Biochemist: Which surface of the IrrE protein does this nanobody cover?

The target sequence is: MFNMCSFVLDLINSHGSNEPRYIASKLNIKVIYKPLPACVSGVMIKPEIKKAIIINSRLSRRQQRMALAHQLGHIFLHKDYDLFKEIDADLRTKLEHDADTFAHTLLNKGVYHE

The starting nanobody is: QVQLQESGGGLVQPGGSLRLSCAASGFTIEDNDMNWVRQAPGEGREWVSSILSRPGLTYYADSVKGRFTIARDNVKNTLYLLMDSLKSDDTAVYYCARRDRGSSLSSSSYASWGQGTQVTVSS

A model of the two together, with the target as the first chain:
């Protein structure tokens, strides 16, 4: 059975930090802050060579940190997830929920959350 | 060349069980997000279940959760859907599908499909 806390703790140990910007840097992922519509906290762009993440600059610093952690959740859990591809609504809801759980767990240094 | 072949469908009474299989060739199931999708007569396609390439990550539609189990056998390169407590609403053609890895220009999240296998639940 998959355990989010164990997964996140191993990830923190292997990267040496729970900080989303540090982890993105270690993965060689560019993080860009730009204004986005209010309903969008962040989006991942998948160029052929290198991934980039755009975070909504209109969010608070805390919200931006959460949004980046959420996008990292998709990278570590959902490899091929692409916001711009059509996906079944029920599946999207479940993937988004697990990315949120990842983000909260990461920012709480691997401490269990339901 | 990528090919997916579903089998194991059939006619079954409510409360019955079936095991669907999807033999894959041209790629490694273990390295891909794999999915079961069904289509009832006159309906659009409905996502049923997914197993991601990472260990322990499986997802189920609310309509099948607790009754269906997705699994894979990496040695046989085969995807399974174990269906228990079948209901008439489960009647559909079931397809296995591979998720698009993002190299395609298509807007669809699914890159490859099998031909489907019919499941009929009738009292």
């Amino acid at each position: 059975m998959f355990n989010m806390c164990s997964f996140v703790l191993d990830l923190i140990n292997s990267h040496g930090s729970n900080e989303p910007r540090y982890i993105a840097s270690k993965l060689n992922i560019k993080v860009i802050y730009k204004p986005l519509p209010a309903c969008v906290s962040g989006v991942m762009i998948k160029p052929e060579i290198k991934k980039a993440i755009i975070i909504n600059s209109r969010l608070s610093r805390r919200q931006q940190r959460m949004a980046l952690a959420h996008q990292l959740g998709h990278i570590f859990l959902h490899k091929d997830y692409d916001l711009f591809k059509e996906i079944d609504a029920d599946l999207r809801t479940k993937l988004e929920h697990d990315a949120d759980t990842f983000a909260h767990t990461l920012l709480n240094k691997g401490v269990y959350h339901e | 060349q990528v090919q997916l072949q579903e089998s194991g469908g059939g006619l079954v009474q409510p409360g019955g069980s079936l095991r669907l299989s999807c033999a894959a060739s041209g790629f490694t199931i273990e390295d891909n997000d794999m999915n079961w999708v069904r289509q009832a007569p006159g309906e659009g396609r409905e996502w049923v279940s997914s197993i991601l390439s990472r260990p322990g990550l499986t997802y189920y539609a609310d309509s099948v959760k607790g009754r269906f189990t997705i699994a894979r056998d990496n040695v046989k390169n085969t995807l399974y859907l174990l269906m228990d407590s079948l209901k008439s609403d489960d009647t559909a053609v079931y397809y296995c599908a591979r998720r698009d890895r993002g190299s395609s220009l298509s807007s669809s999240s699914y890159a490859s499909w099998g031909q489907g296998t019919q499941v009929t639940v009738s009292s």

Structural biologist: It covers a charged target loop, H78 to D88, along with the flanking helices and F2. The binder's CDR3 follows that loop, while CDR2 and nearby framework residues meet the helices. Numbering is sequential along each chain, with no antibody scheme. All structures and binding effects here are model predictions, not experimental findings.

Biochemist: The first round is S108->G. What does that serine touch?

Structural biologist: It sits in CDR3 and only grazes target K85. The variant comes out behind in the prediction. Glycine brushes target K85 and E86, while binder D100 loses its packing and salt bridge with K85. Extra backbone freedom may unsettle CDR3.

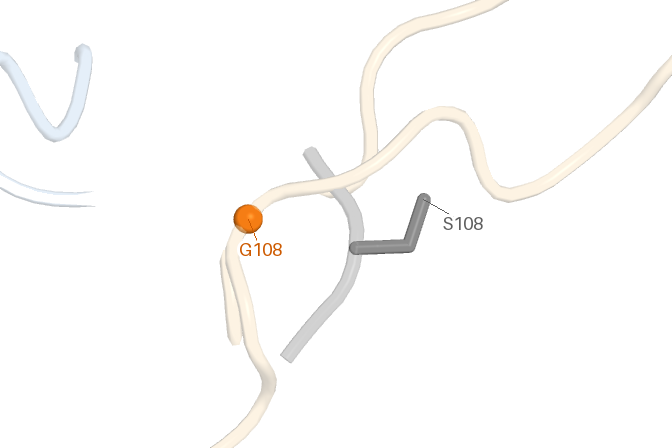
S108->G, with the old binder overlaid on the new pose, old side chain gray and new residue orange; target residues, blue elsewhere, are too distant to appear. Dashes in these pictures mark polar contacts in a single prediction; the text counts only contacts that most of the models share.

Biochemist: What about Y59->M + S107->L?

Structural biologist: Y59 in CDR2 hydrogen-bonds to target H78 and D98 and lies against L91, K94, L95 and D98. S107 in CDR3 pairs backbones with target E86. The prediction puts this far behind, with no reliable pose. Losing tyrosine's ring and hydroxyl is a plausible cause, though leucine may contribute.

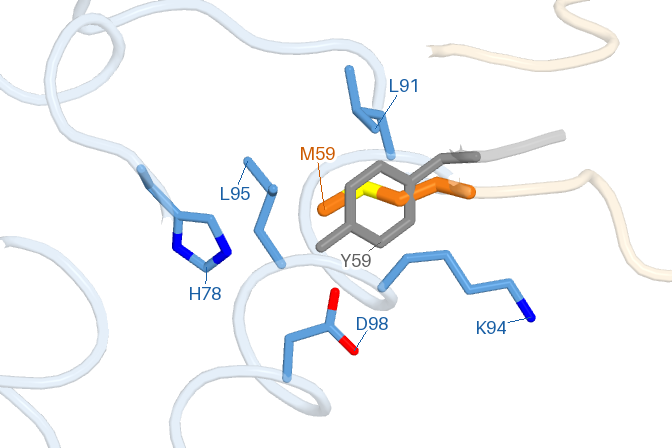
Y59->M beside target H78, L91, K94, L95 and D98.

Biochemist: And R101->K?

Structural biologist: This CDR3 arginine rests against target D80. Lysine comes out behind. It scarcely reaches D80, binder D100 lets go of target K85, and binder S109 loses its hydrogen bond to target E86. Charge alone apparently cannot replace arginine's broad, flat tip.

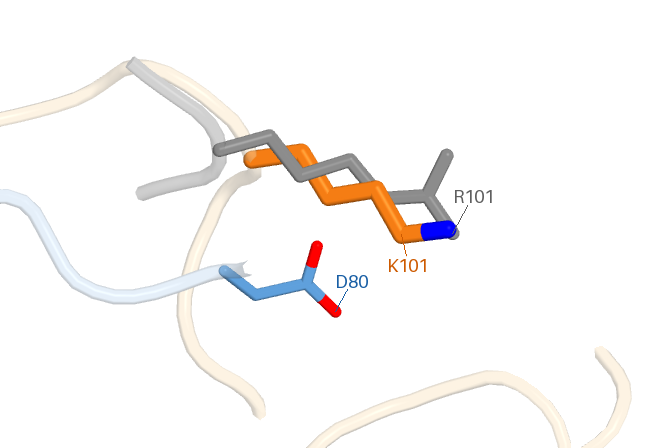
R101->K beside target D80.

Biochemist: How does Y59->Q fare?

Structural biologist: It replaces the tyrosine linking target H78 and D98, and falls far behind in the prediction, without a dependable pose. Glutamine can hydrogen-bond, but probably lacks the reach and aromatic face needed against the target helix.

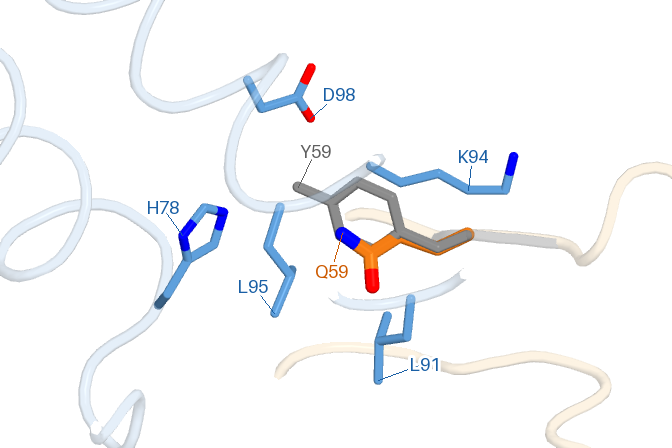
Y59->Q on the earlier pose, with target H78, L91, K94, L95 and D98.

Biochemist: Next is S50->I + R101->Y.

Structural biologist: S50 in CDR2 skims target L91, and R101 leans on target D80. The pair comes out behind. Isoleucine meets target Y81 and L91, while tyrosine contacts D80 and Y81 and bonds to D80's backbone. Binder S53 and Y60 also gain hydrogen bonds. However, binder D100 and Y110 lose their links to target K85 and D88, which may outweigh those gains.

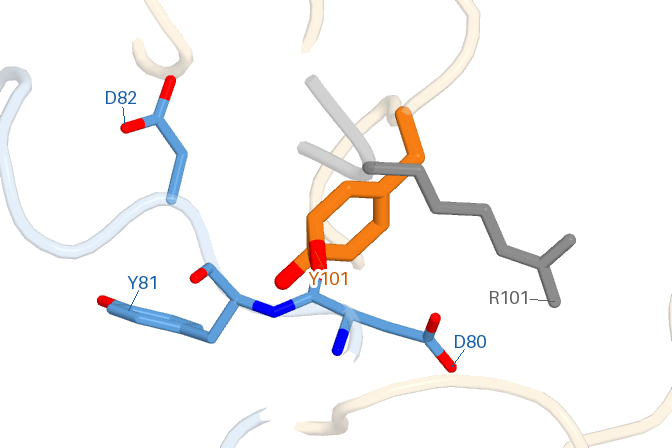
R101->Y with target D80, Y81 and D82.

Biochemist: What happens with S107->T + S108->T?

Structural biologist: The first serine bonds to target E86's backbone, and the second grazes K85. The prediction is about level, so the starting design stays. Both threonines only brush E86, and binder D100 loses its packing on target K85 but keeps the salt bridge. The contacts don't explain why these losses cost so little.

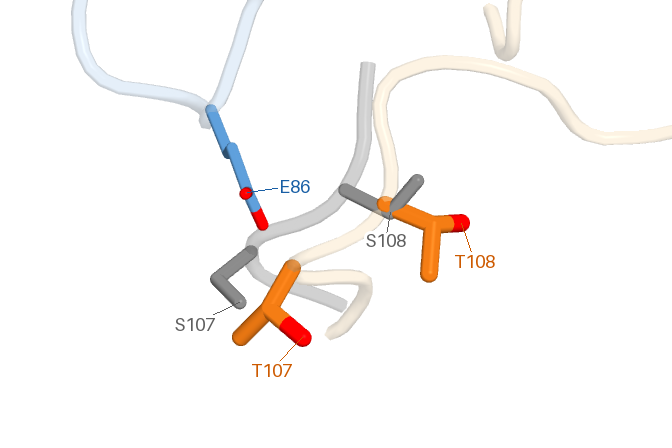
S107->T + S108->T near target E86.

Biochemist: And L57->V + S107->T?

Structural biologist: L57 in CDR2 nestles against target F2 and L77, and S107 has its backbone bond to target E86. This also finishes roughly even and is not kept. Both new residues preserve those contacts, though binder D100 again loses packing. Valine seems adequate for this hydrophobic patch.

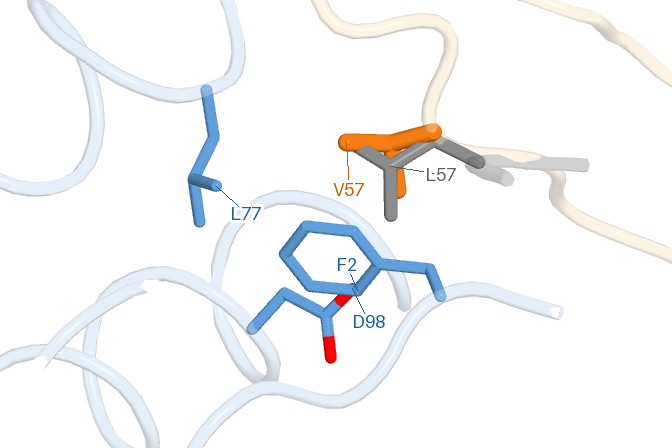
L57->V with target F2, L77 and D98.

Biochemist: What does S50->I do alone?

Structural biologist: The serine hardly reaches target L91, and replacing it leaves the design behind in the prediction. Isoleucine now presses on L91 and binder R99 meets target F84, but binder D100 loses its hold on target K85. Bulk here may displace CDR3.

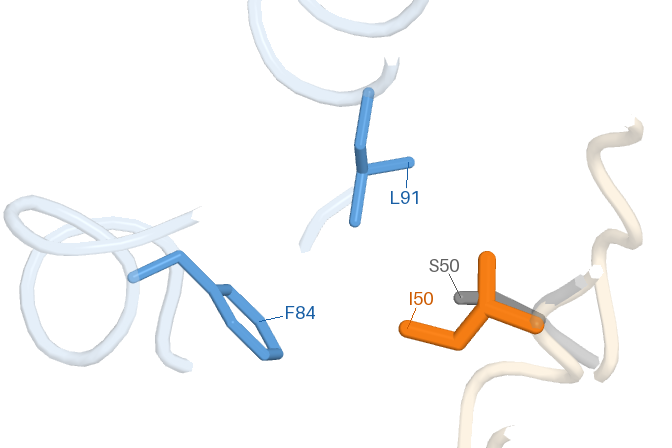
S50->I with target F84 and L91.

Biochemist: How about D33->N + Y59->K?

Structural biologist: D33 in CDR1 lightly touches target D80, while Y59 spans target H78 and the helix beyond the loop. The variant comes out far behind and cannot be placed reliably. Lysine removes the ring and might repel target K94, but its effect cannot be separated from asparagine's.

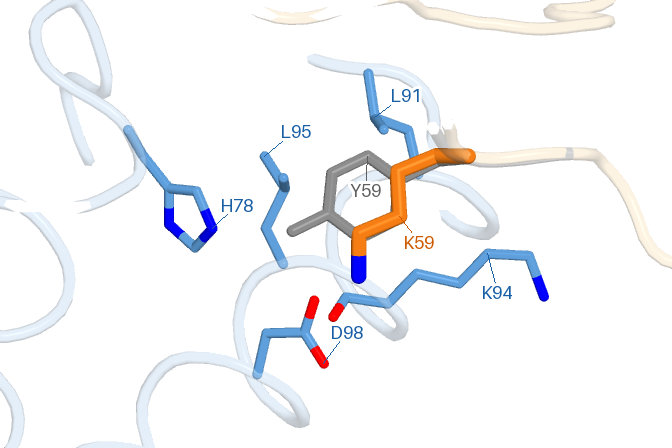
Y59->K on the earlier pose, with target H78, L91, K94, L95 and D98.

Biochemist: What follows from S104->G + S107->P?

Structural biologist: These CDR3 serines use their backbones to bond to target K85 and E86, respectively. The pair lands behind. Both bonds vanish, as do the links from binder D100 and S109 to the same target residues. Proline lacks a backbone hydrogen donor and glycine adds flexibility, so either could disturb the pairing.

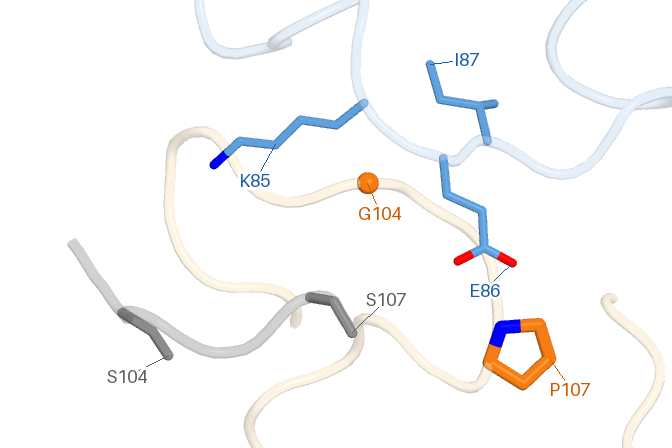
S104->G + S107->P, old binder overlaid on the new pose, with target K85, E86 and I87.

Biochemist: And L57->Y?

Structural biologist: Leucine covers target F2 and L77. Tyrosine comes out far behind in the prediction, and no trustworthy pose emerges. Since valine was tolerated, the larger, polar-tipped ring probably fits this spot poorly.

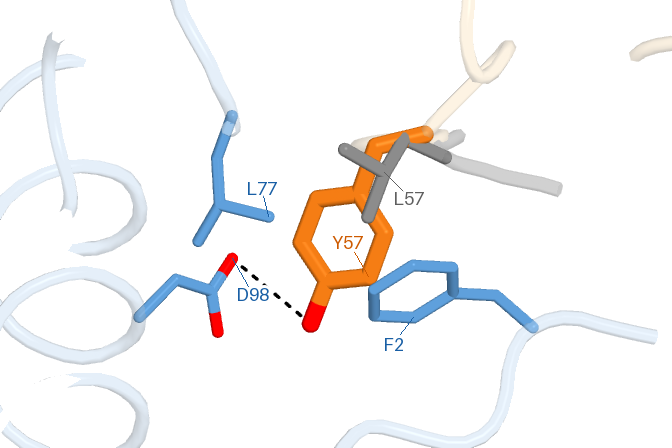
L57->Y with target F2, L77 and D98.

Biochemist: The next round is R54->I + Y59->D.

Structural biologist: R54 in CDR2 lies against the similarly charged target K79, and Y59 bonds to target H78 and D98. This ends far behind, with no settled pose. Aspartate would sacrifice the ring and put negative charge near D98. Isoleucine's own effect is unknown.

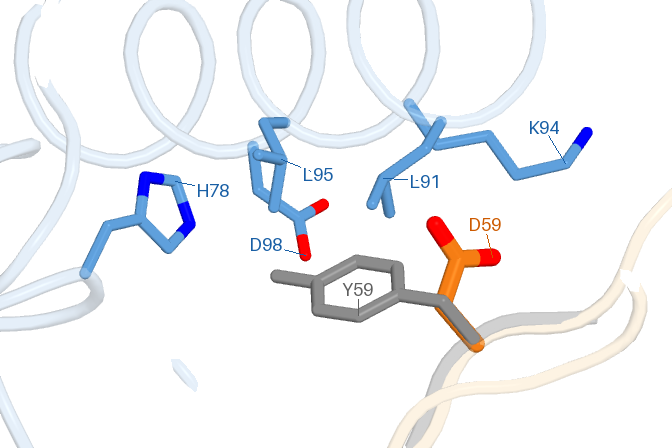
Y59->D on the earlier pose, with target H78, L91, K94, L95 and D98.

Biochemist: What about S50->F + S109->W?

Structural biologist: S50 skims target L91, and S109 in CDR3 hydrogen-bonds to target E86's backbone. The prediction leaves the pair far behind, its placement uncertain. Large rings replacing small serines may crowd the interface, though neither can be blamed individually.

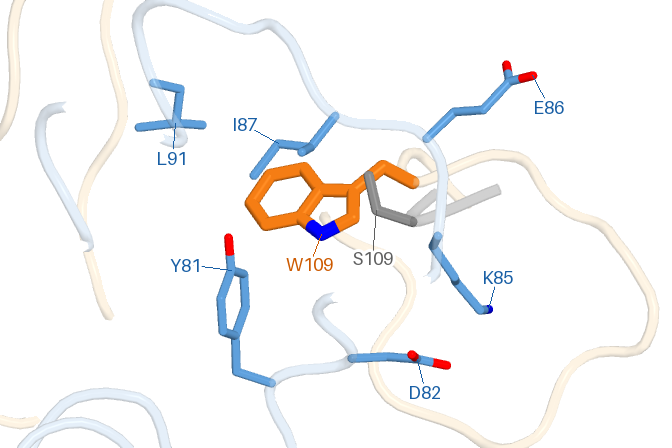
S109->W with target Y81, D82, K85, E86, I87 and L91.

Biochemist: And S53->W + Y59->L?

Structural biologist: S53 in CDR2 just reaches target K79, while Y59 lies along the helix carrying target D98. The design comes out far behind, lacking a credible pose. Leucine cannot make tyrosine's side-chain hydrogen bonds, a likely cost, and tryptophan's bulk could add another.

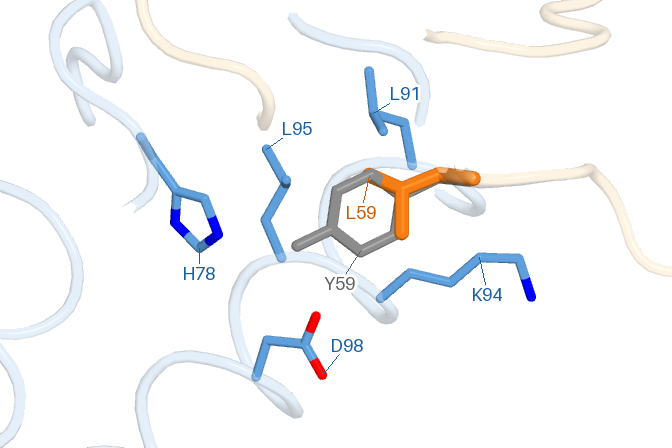
Y59->L on the earlier pose, with target H78, L91, K94, L95 and D98.

Biochemist: How does R99->I + S106->Q do?

Structural biologist: In CDR3, R99 brushes target I87 and L91, and S106's backbone bonds to target K85. Together the substitutions fall far behind, with no reliable pose. Removing positive charge near a mostly acidic loop may hurt, as may enlarging the serine.

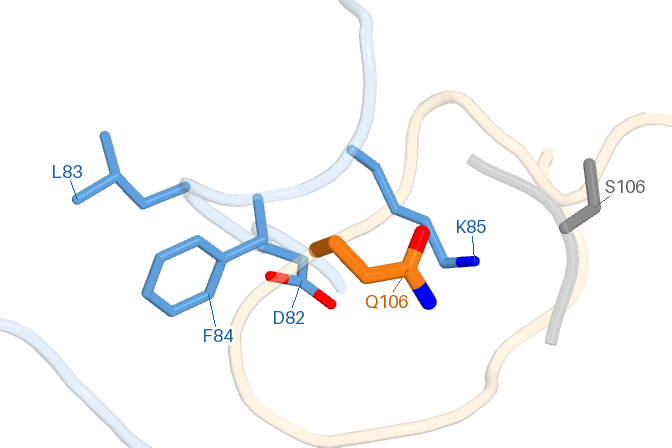
S106->Q on the earlier pose, with target D82, L83, F84 and K85.

Biochemist: What about S107->R?

Structural biologist: The serine holds target E86 backbone to backbone. Arginine comes out ahead in the prediction, giving a new best design so far. It keeps that bond, adds a salt bridge to E86, and lies against target F84 and E86. Its long, positive side chain seems to exploit surface that serine leaves unused.

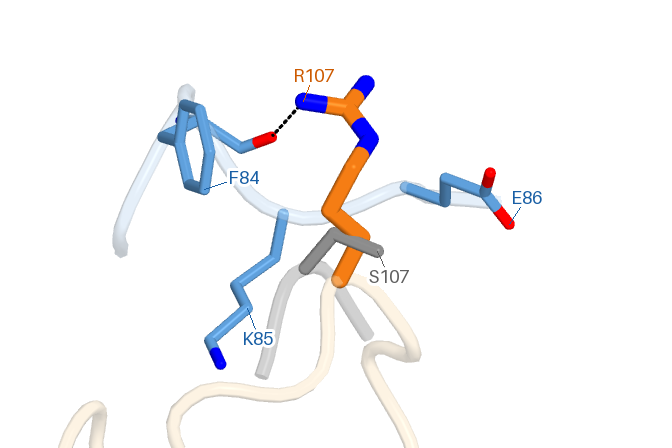
S107->R with target F84, K85 and E86.

Biochemist: With R107 carried forward, what does R54->V + S109->G do?

Structural biologist: In that design, R54 only skirts target I75, L77 and K79, while S109 hydrogen-bonds to target E86's backbone. The pair comes out ahead and is kept. Valine settles against target F2, F7 and L77, taking over from binder P55. Glycine gives up serine's bonds, but binder R99 now bonds to target E86's backbone, and binder D33 to target D80. Valine probably suits the hydrophobic patch and glycine may let CDR3 adjust, but their contributions aren't separable.

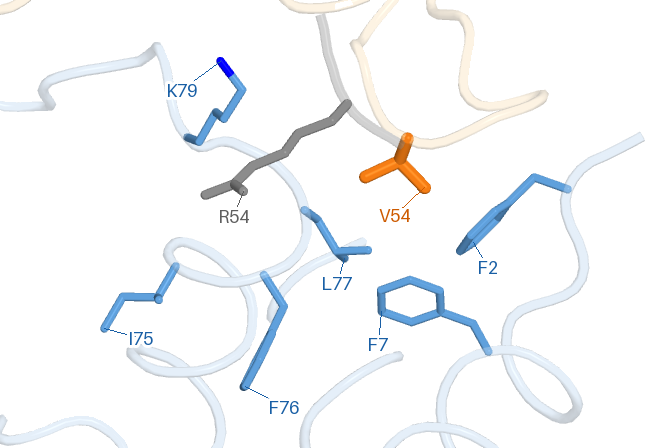
R54->V with target F2, F7, I75, F76, L77 and K79.

Biochemist: On that background, how does R99->D fare?

Structural biologist: R99 now rests on target D80 and Y81 besides bonding to E86's backbone. Aspartate drops far behind the best design so far, with no convincing pose. It is shorter, and probably repelled by the target's acidic residues.

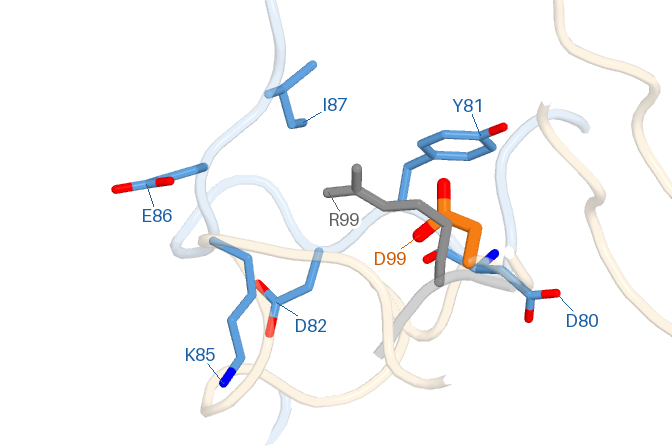
R99->D on the earlier pose, with target D80, Y81, D82, K85, E86 and I87.

Biochemist: And S106->W?

Structural biologist: This serine's backbone bonds to target K85. Tryptophan comes out behind in the prediction. It retains the bond and adds packing on K85, but binder D100 and S104 lose their links to that lysine, and binder R99 its bond to target E86. The ring probably shifts its neighbours.

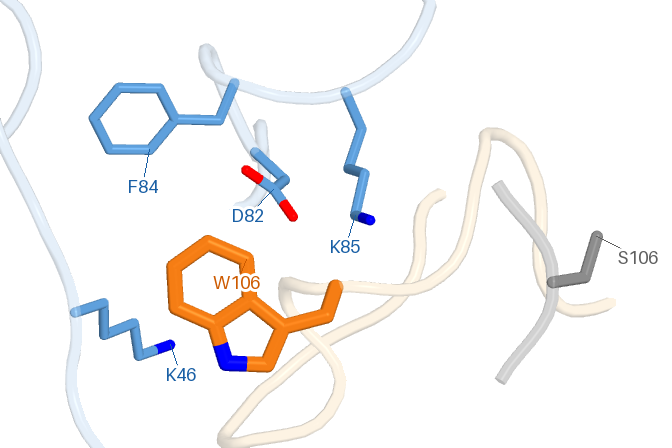
S106->W, old binder overlaid on the new pose, with target K46, D82, F84 and K85.

Biochemist: Which design is best overall?

Structural biologist: The one carrying R54->V + S107->R + S109->G, which comes out far ahead of the start and has a confidently predicted interface.

Its sequence is: QVQLQESGGGLVQPGGSLRLSCAASGFTIEDNDMNWVRQAPGEGREWVSSILSVPGLTYYADSVKGRFTIARDNVKNTLYLLMDSLKSDDTAVYYCARRDRGSSLSRSGYASWGQGTQVTVSS

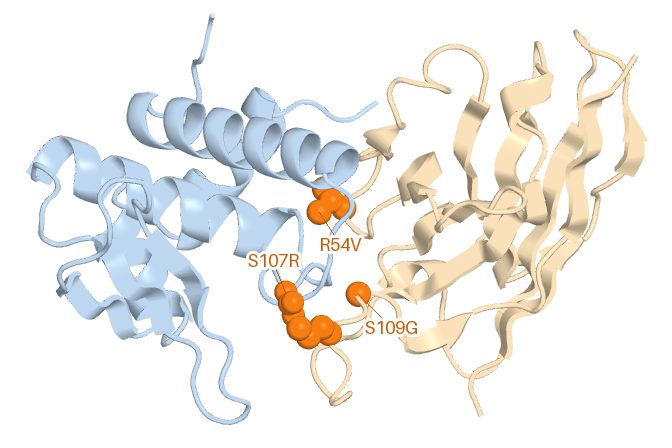
The whole final complex, target pale blue and binder pale orange, with the substitutions at 54, 107 and 109 as orange spheres.

Biochemist: So what does this target want from a binder?

Structural biologist: The predictions favor tyrosine at binder position 59, bonding to target H78 and D98 and covering the helix alongside binder W47. Every variant replacing it falls far behind, although only glutamine appears alone. Against target F2 and L77, they favor modest aliphatic side chains: leucine or valine at 57, and valine at 54, seen together with glycine at 109.

Along the target loop, they favor arginine at binder positions 99, 101 and 107, although in the final model R107 retains only its backbone bond to target E86. They also favor keeping target K85 engaged, through binder D100's salt bridge and the backbones of S104 and S106.

They argue against negative charge at binder position 99, tyrosine at 57, glycine at 108, and added bulk at 50 or 106, where new packing comes with the loss of existing polar contacts to the target loop.